# Redesigning a minibinder for the glutamate mutase sigma subunit

The target is the sigma subunit of bacterial glutamate mutase.

Target sequence: MNGKTCVTGVIGADVHAIGNKILTYALENAGFQVVNLGVMVSQEEFIAAAVETNADVILVSSLYGHGEIDCHGLRAKCDEAGLKNIPLIAGGNLVVGKQDFKEVEKRYQAMGFTKIYPPHVDLDIVIADLKMMLGIAS

Starting minibinder: SREKEIMKRFLDFMEEKLGISKKEFKENFKDSSGQFKNLAKDFAKKNGVDKDELLDYMDKIFSDDEELLEEVLQ

The two are predicted to dock like this:
Amino acid sequence: MNGKTCVTGVIGADVHAIGNKILTYALENAGFQVVNLGVMVSQEEFIAAAVETNADVILVSSLYGHGEIDCHGLRAKCDEAGLKNIPLIAGGNLVVGKQDFKEVEKRYQAMGFTKIYPPHVDLDIVIADLKMMLGIAS
Amino acid sequence: SREKEIMKRFLDFMEEKLGISKKEFKENFKDSSGQFKNLAKDFAKKNGVDKDELLDYMDKIFSDDEELLEEVLQ
């Protein structure tokens, strides 16, 4: 265990559990404590879990292409709950239509997300980024 | 075949360790191929299985060979 806690879940009305299950497994193998909220998770549920567990990072999954709408306002709600500066990470099918990934990433960053990932990203990259972000030795 | 047997072991591992059923794999393999490949790399490392052999077989399944998919799911 690396002393860090992650909250994971599939946001909104999305029921695609596979990526979140695999991410949870990879995070646990990397030594993280993982609070996996499952599917159909509200912003309030992410925040409540993060407060309850003193989480170090929130990782949001979305596969239905509704992720930008579902994530809107999450940063502000985190701030209101005392989770100022907690890293917010998003992954999945975040690009809707023929948009450029970099343009979508800029919009998520403007909403207060630290990093986003495409659905095919190598999880070793995600893990390494998290460790650097949270000050964990590799 | 050896490749088919390795793939069946991988599917059993997913069900046992992650609760991902063969039905879930079938329904999601095209949309989540990258995530399944990530998991396969971890499985191969932990079980002494040739990573490239497993990933190459998965690529065959992901290239729309539904007959090959059904053979693995039997």

Every structure and binding outcome here is predicted by a computer model rather than measured.

## L18F, G34Q and Q35L

The binder's Leu18, in helix 1, rests against target Ile22 and Tyr25. In its helix 2, Gly34 grazes target His120 and Gln35 lies against target Gly19. Together, the L18F, G34Q and Q35L replacements reduce predicted affinity, so the starting design remains the parent sequence, the one each step builds on.

Leu35 adds contacts with target Ile22 and Leu123, but Phe18 loses Ile22. A salt bridge to target Lys21 and a hydrogen bond to target Val121 also disappear, and these losses may outweigh the gains.

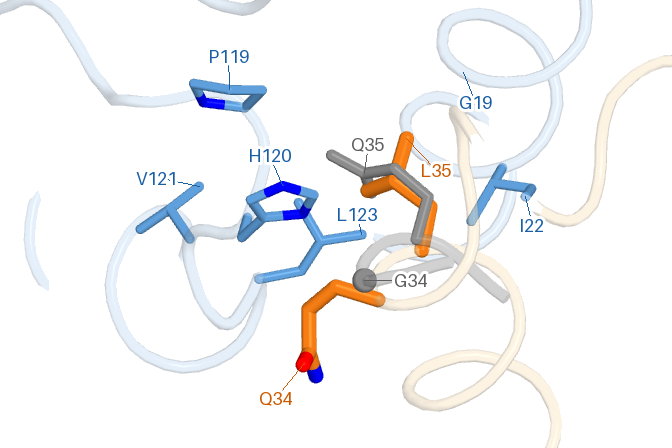
Q35L and G34Q, with old side chains in gray, new ones in orange, and target residues including Ile22, His120 and Leu123 in blue. The close-ups each come from a single predicted structure, whose polar contacts are dashed; only those that persist from model to model count as bonds in the text.

## L18D

This step puts aspartate where binder Leu18 meets target Ile22 and Tyr25. Predicted affinity for the L18D variant goes down sharply, and it is dropped. The model cannot place this binder reliably. A likely reason is the cost of stripping water from a charged group against a greasy surface.

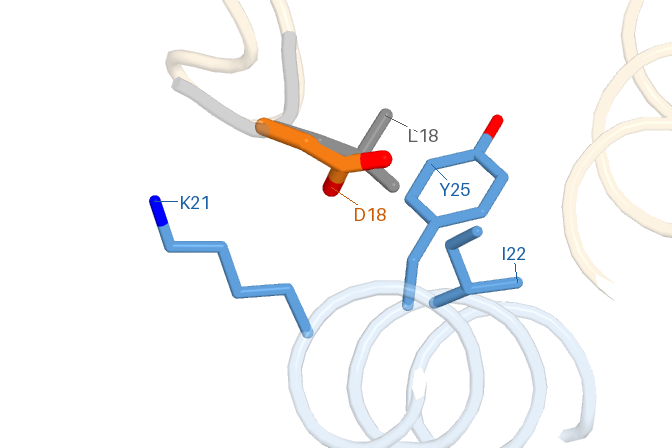
L18D beside target Lys21, Ile22 and Tyr25.

## K37R

Binder Lys37, in helix 2, has no consistent partner on the target. Against the parent sequence, K37R is predicted to be equivalent, and it is not kept. Arginine preserves the charge and finds no partner either, which probably explains the result.

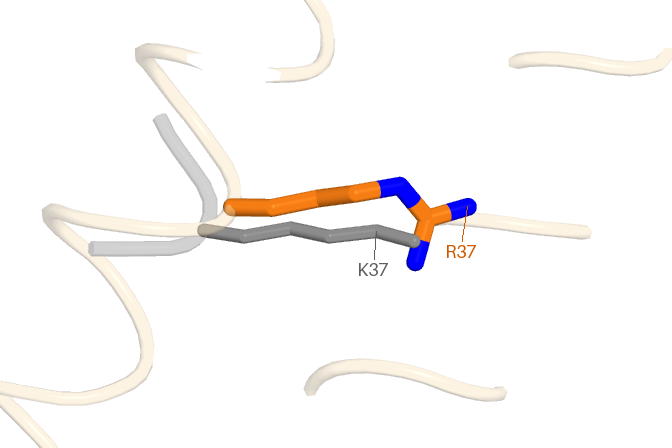
K37R, with no target residue near enough to draw.

## L18R, G19S and E24T

Binder Leu18 covers target Ile22 and Tyr25. The binder's Gly19, in the loop, brushes target Lys21, with which its Glu24, in helix 2, forms a salt bridge. The L18R, G19S and E24T replacements greatly reduce modelled affinity and are discarded.

No dependable binding arrangement emerges. Charging a hydrophobic contact and removing a salt bridge could both hurt, but their effects cannot be separated.

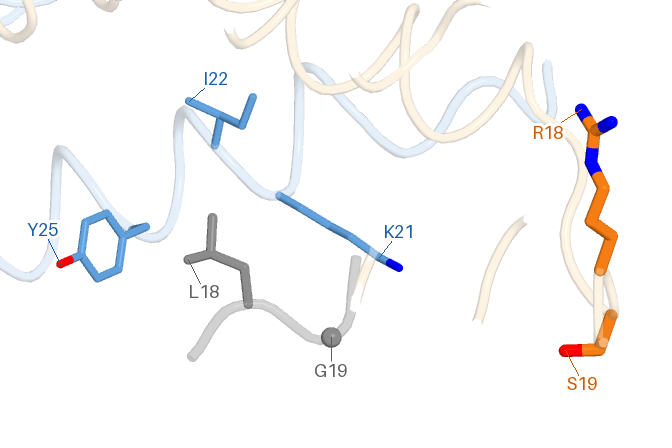
L18R and G19S, overlaid on the earlier design's pose, near target Lys21, Ile22 and Tyr25.

## N28D, G34A and Q35L

Along binder helix 2, Asn28 leans on target Ile18, Gly34 skims target His120, and Gln35 meets target Gly19. Predicted affinity goes up with N28D, G34A and Q35L, and this variant becomes the parent sequence.

Ala34 now sits against target His120 and Leu35 against target Ile22 and Leu123, while Asp28 only grazes Ile18. Added nonpolar contact and alanine's preference for helices are plausible reasons, though no single replacement can take the credit.

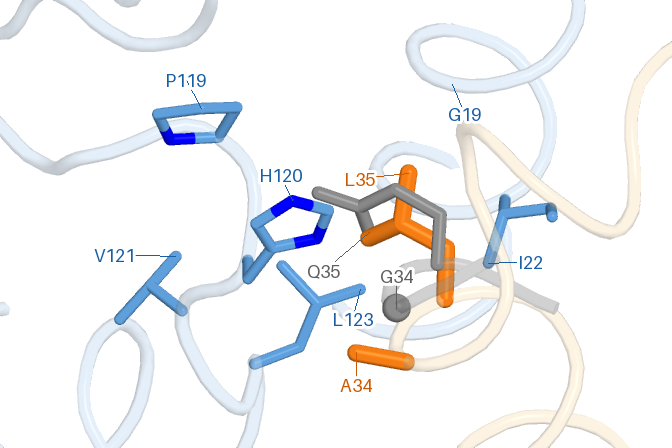
Q35L and G34A among target residues including Gly19, Ile22, His120 and Leu123.

## D42I

Binder Asp42, further along helix 2, hydrogen-bonds to target Tyr25 and Asn29. Compared with the parent sequence, D42I is predicted to bind more strongly, and it is carried forward.

Isoleucine gives up those bonds to nestle against target Tyr25 and Ala26, suggesting that this patch suits a nonpolar side chain. Other contacts shift too: binder Asn38 gains hydrogen bonds to the backbone of target Val121 and Leu123, while binder Leu35 trades target Ile22 and Leu123 for Gly19.

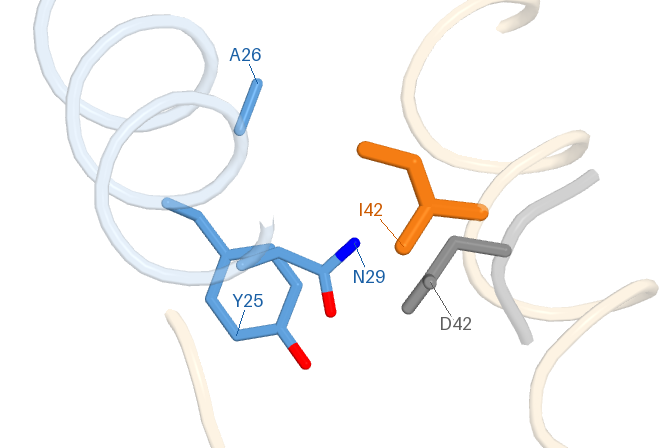
D42I with target Tyr25, Ala26 and Asn29.

## L39Y

Leu39, in binder helix 2, presses against target Ile22 and Tyr25. The L39Y replacement greatly reduces expected affinity, so leucine stays. Tyrosine keeps both partners, but binder Leu18 loses touch with Ile22. The larger ring may crowd a surface that the two leucines share comfortably.

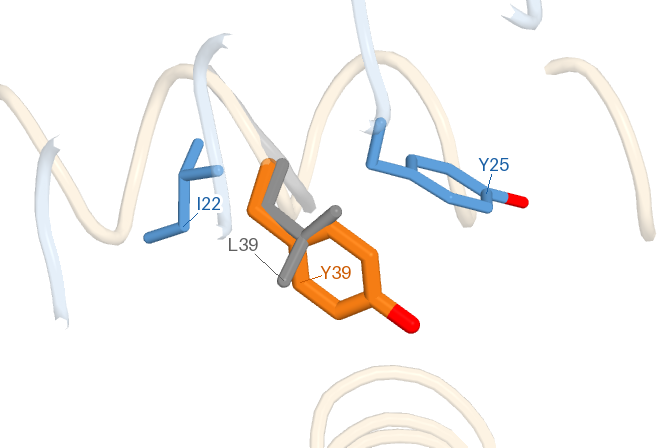
L39Y next to target Ile22 and Tyr25.

## D28P

In the parent sequence, helix 2 residue Asp28 lies against target Ile18. Predicted affinity for the D28P variant goes down, and it is set aside. Proline makes no lasting target contact. It also lacks the backbone hydrogen that helices use for bonding, so it may distort this stretch.

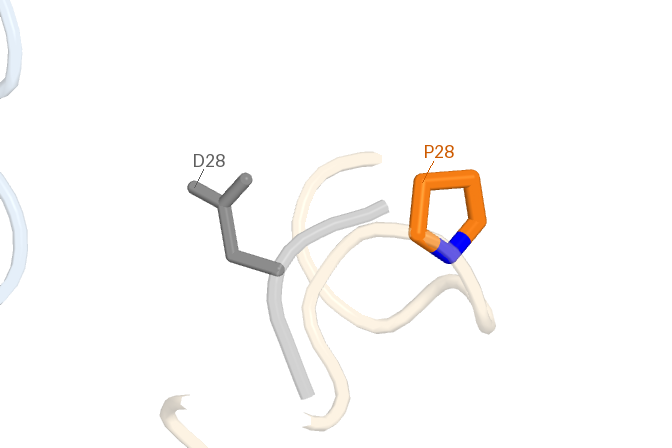
D28P, with the old binder overlaid on the new pose and no target residue near enough to draw.

## I20E, D31N and A34S

Ile20, in the binder's loop, contacts target Ile18, Lys21 and Ile22. From helix 2, Asp31 brushes target His120 and Ala34 rests on it. Against the parent sequence, the I20E, D31N and A34S variant is predicted to be much weaker, and it is rejected.

Ser34 keeps the His120 contact and Asn31 has no stable partner, while Glu20 hardly reaches target Ile18. Lost hydrophobic contact in the loop is a plausible cause.

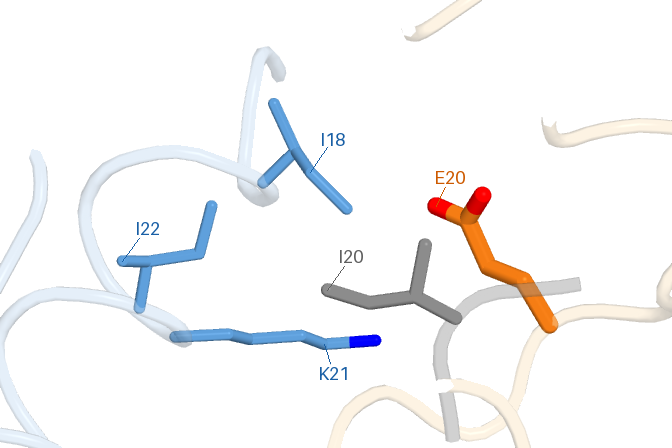
I20E from the triple replacement, with target Ile18, Lys21 and Ile22.

## I20E

Here only binder Ile20 changes, at its site against target Ile18, Lys21 and Ile22. The I20E replacement greatly reduces predicted affinity and is not kept. Of those partners, glutamate retains only Ile18. This change alone is enough for a large loss, probably because a carboxylate is a poor match for the target's isoleucines.

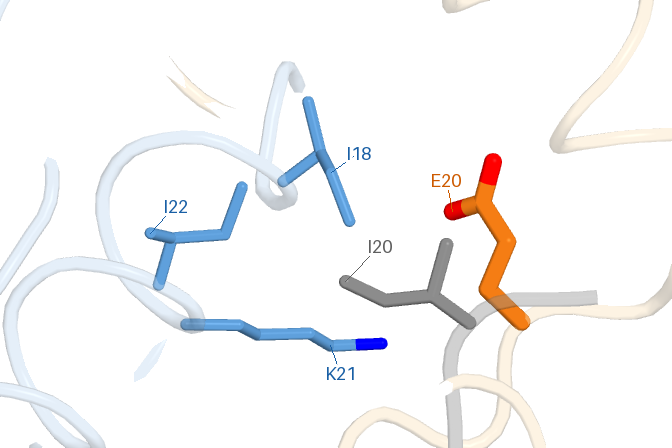
I20E alone, with target Ile18, Lys21 and Ile22.

## F36M

Phe36, in binder helix 2, spans target Ile18 and Ile22. Computed affinity for the F36M variant goes down, so phenylalanine remains. Methionine only skims both residues, and its slim, flexible chain probably fills the space less well than a ring.

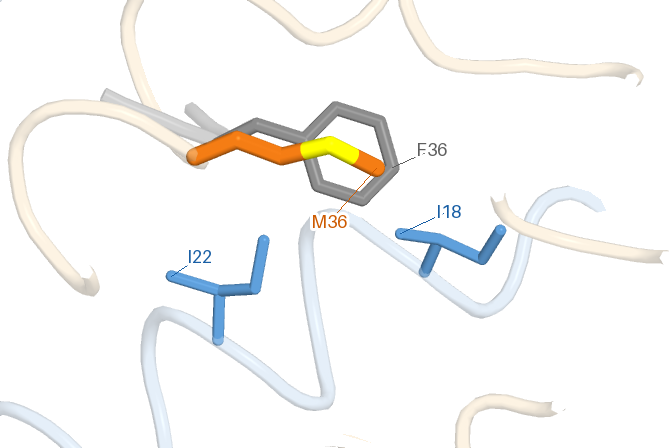
F36M beside target Ile18 and Ile22.

## N38S

From binder helix 2, Asn38 hydrogen-bonds to the backbone of target Val121 and Leu123 and rests against Leu123. Relative to the parent sequence, N38S is predicted to be stronger, and it is adopted.

Serine keeps both interactions with Leu123 and swaps the Val121 bond for one to target Asp122. Binder Leu35 also regains contact with Leu123. The shorter side chain may fit better where the target's loop enters a helix.

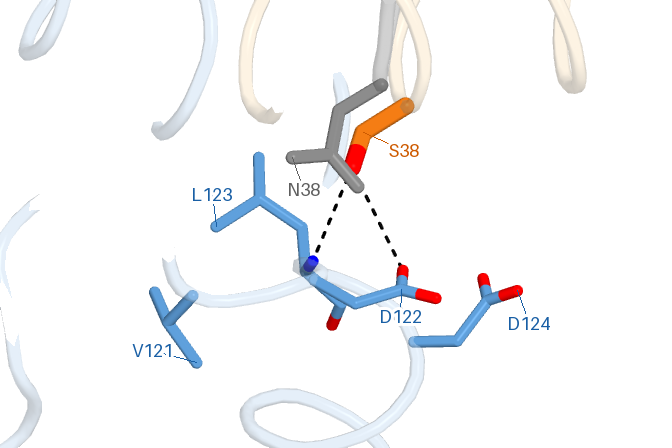
N38S with target Val121, Asp122, Leu123 and Asp124.

## I20D, A34V and L35D

Binder Ile20 now touches target Lys21 and Ile22, Ala34 meets target His120, and Leu35 bridges target Ile22 and Leu123. The I20D, A34V and L35D replacements greatly reduce modelled affinity, leaving the parent sequence unchanged.

Asp20 forms a salt bridge with target Lys21, Val34 shifts to target Ile18, and Asp35 to target His120. Binder Ser38 loses its bond to target Asp122. The new charge pair apparently cannot make up for that loss and the missing hydrophobic contacts.

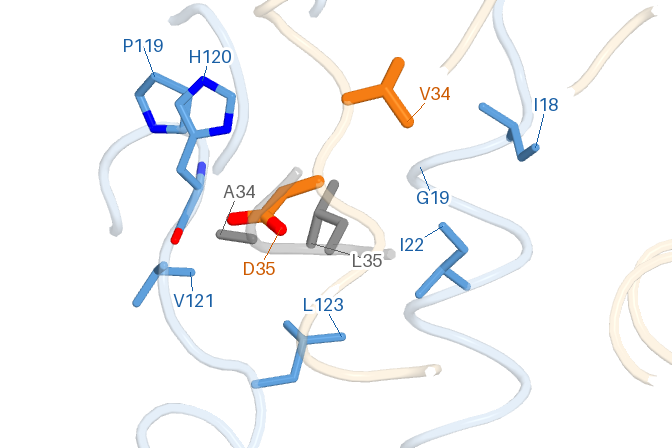
L35D and A34V among target residues including Ile18, Ile22, His120 and Leu123.

## L18Y, I20M and F36W

Binder Leu18, Ile20 and Phe36 all converge on target Ile22, and also touch target Tyr25, Lys21 and Ile18, respectively. Predicted affinity falls steeply with L18Y, I20M and F36W, and none is retained. The model finds no trustworthy placement, so contacts cannot explain the loss. Two bulkier side chains may overfill this cluster.

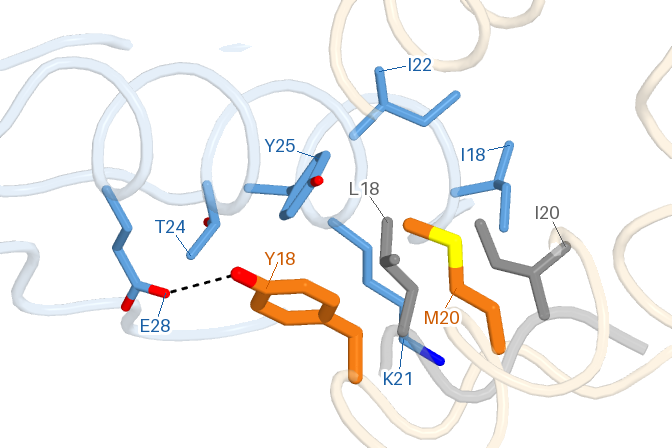
L18Y and I20M near target residues including Ile18, Lys21, Ile22 and Tyr25.

## L35M, F36Y and K46T

In binder helix 2, Leu35 contacts target Ile22 and Leu123, Phe36 covers target Ile18 and Ile22, and Lys46 hydrogen-bonds to target Asn29. Against the parent sequence, the L35M, F36Y and K46T variant is predicted to be weaker, and it is dropped.

Met35 and Tyr36 keep their predecessors' partners, while Thr46 scarcely reaches Asn29. Binder Ile20 and Glu24 lose target Lys21 and Ile18, respectively, hinting at a disturbed fit.

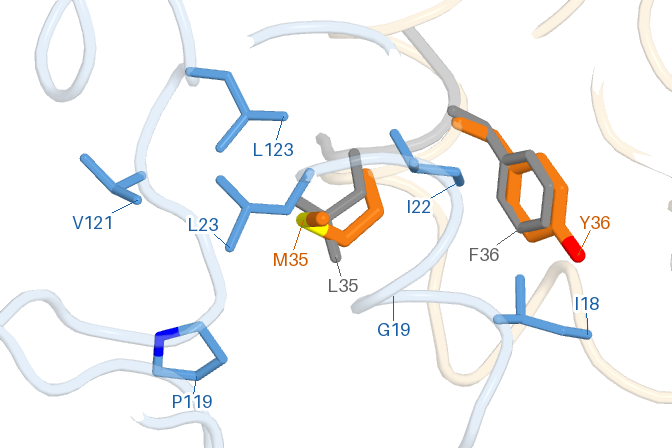
L35M and F36Y with target residues including Ile18, Gly19, Ile22 and Leu123.

## K46T

This step changes only binder Lys46, the hydrogen-bond partner of target Asn29. The K46T replacement is neutral for predicted affinity, and lysine stays. Threonine again just grazes Asn29, so that bond seems dispensable. The previous step's loss therefore more likely involves L35M, F36Y or both.

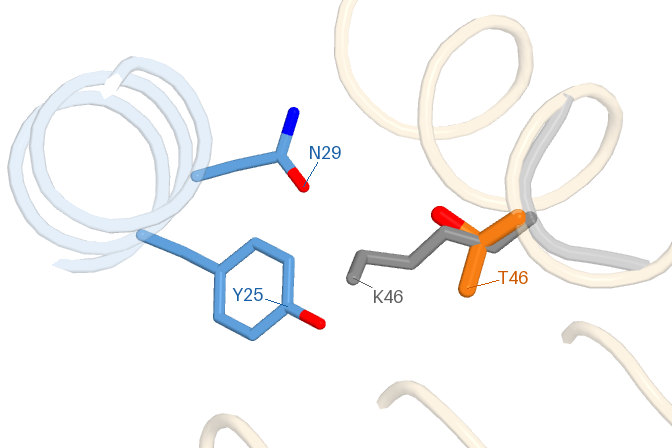
K46T beside target Tyr25 and Asn29.

## F13L, A34E and K41N

Binder Phe13, in helix 1, leans on target Tyr25. In helix 2, Ala34 meets target His120, and Lys41 forms salt bridges with target Asp122 and Asp124. Expected affinity drops sharply with F13L, A34E and K41N, so all are discarded.

Leu13 makes only glancing contact with Tyr25, Glu34 stays on His120, and Asn41 offers just a hydrogen bond to Asp124. Reduced aromatic contact could matter, as could a more negative binder facing the target's aspartates.

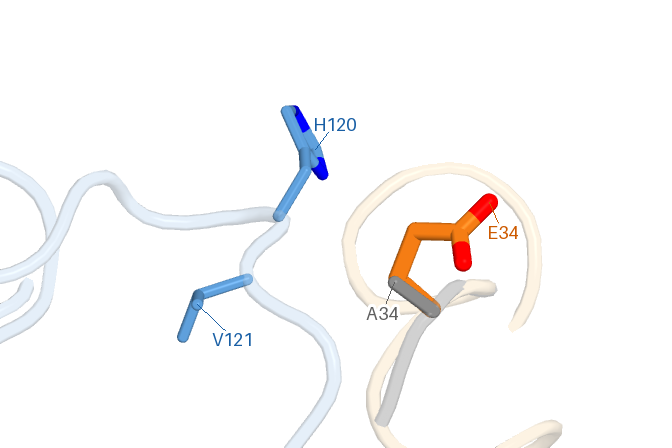
A34E next to target His120 and Val121.

## L18T

Threonine replaces binder Leu18, which lies against target Ile22 and Tyr25. Compared with the parent sequence, L18T is predicted to be about equivalent, and it is not adopted.

Thr18 keeps Tyr25 but loses Ile22. Meanwhile, binder Lys17 and Ile42 pick up target Tyr25, and binder Ile20 regains target Ile18. Neighbors may be able to compensate when the replacement here is small and uncharged.

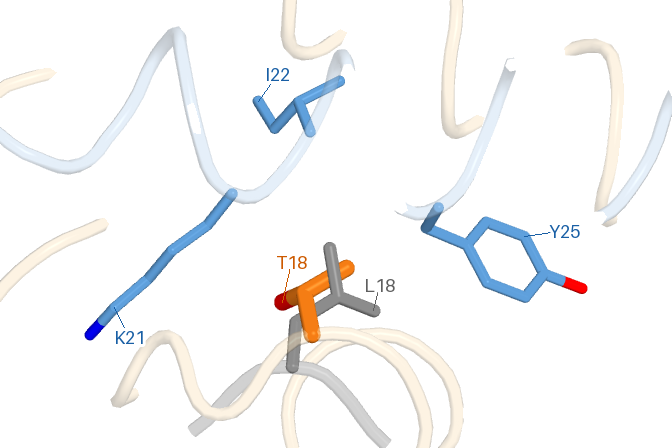
L18T with target Lys21, Ile22 and Tyr25.

## The resulting design: N28D, G34A, Q35L, N38S and D42I

The best design carries these five replacements, all in helix 2. It is predicted to bind far better than the starting design, and the model is confident in its interface.

Final sequence: SREKEIMKRFLDFMEEKLGISKKEFKEDFKDSSALFKSLAKIFAKKNGVDKDELLDYMDKIFSDDEELLEEVLQ

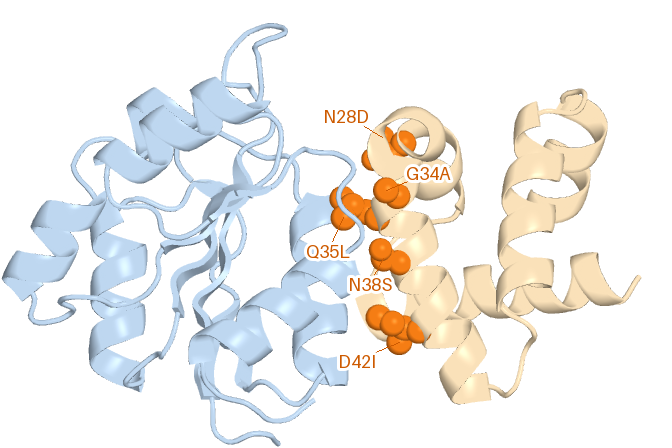
The whole final complex, with the target in pale blue, the binder in pale orange, and side chains that differ from the start as orange spheres.

## What this target wants from a binder

The predictions favor closely fitted nonpolar side chains over target Ile18, Ile22, Tyr25 and Leu123. Single replacements support keeping binder Ile20, Phe36 and Leu39, and choosing isoleucine over aspartate at position 42, beside target Ala26. Binder position 18 accepts leucine or threonine. The binder's Phe13, Ala34 and Leu35 extend this surface, though their evidence comes only from combined replacements.

Around target Asp122 and Asp124, the predictions favor a small hydrogen-bonding serine at binder position 38 and, less certainly, a positive lysine at 41. Binder positions 37 and 46 tolerate the replacements tried.

The clearest thing to avoid is negative charge at binder position 18 or 20, even where a salt bridge can form. The predictions also disfavor proline at 28, methionine at 36 and tyrosine at 39, and the combined replacements suggest caution with other added bulk around target Ile22.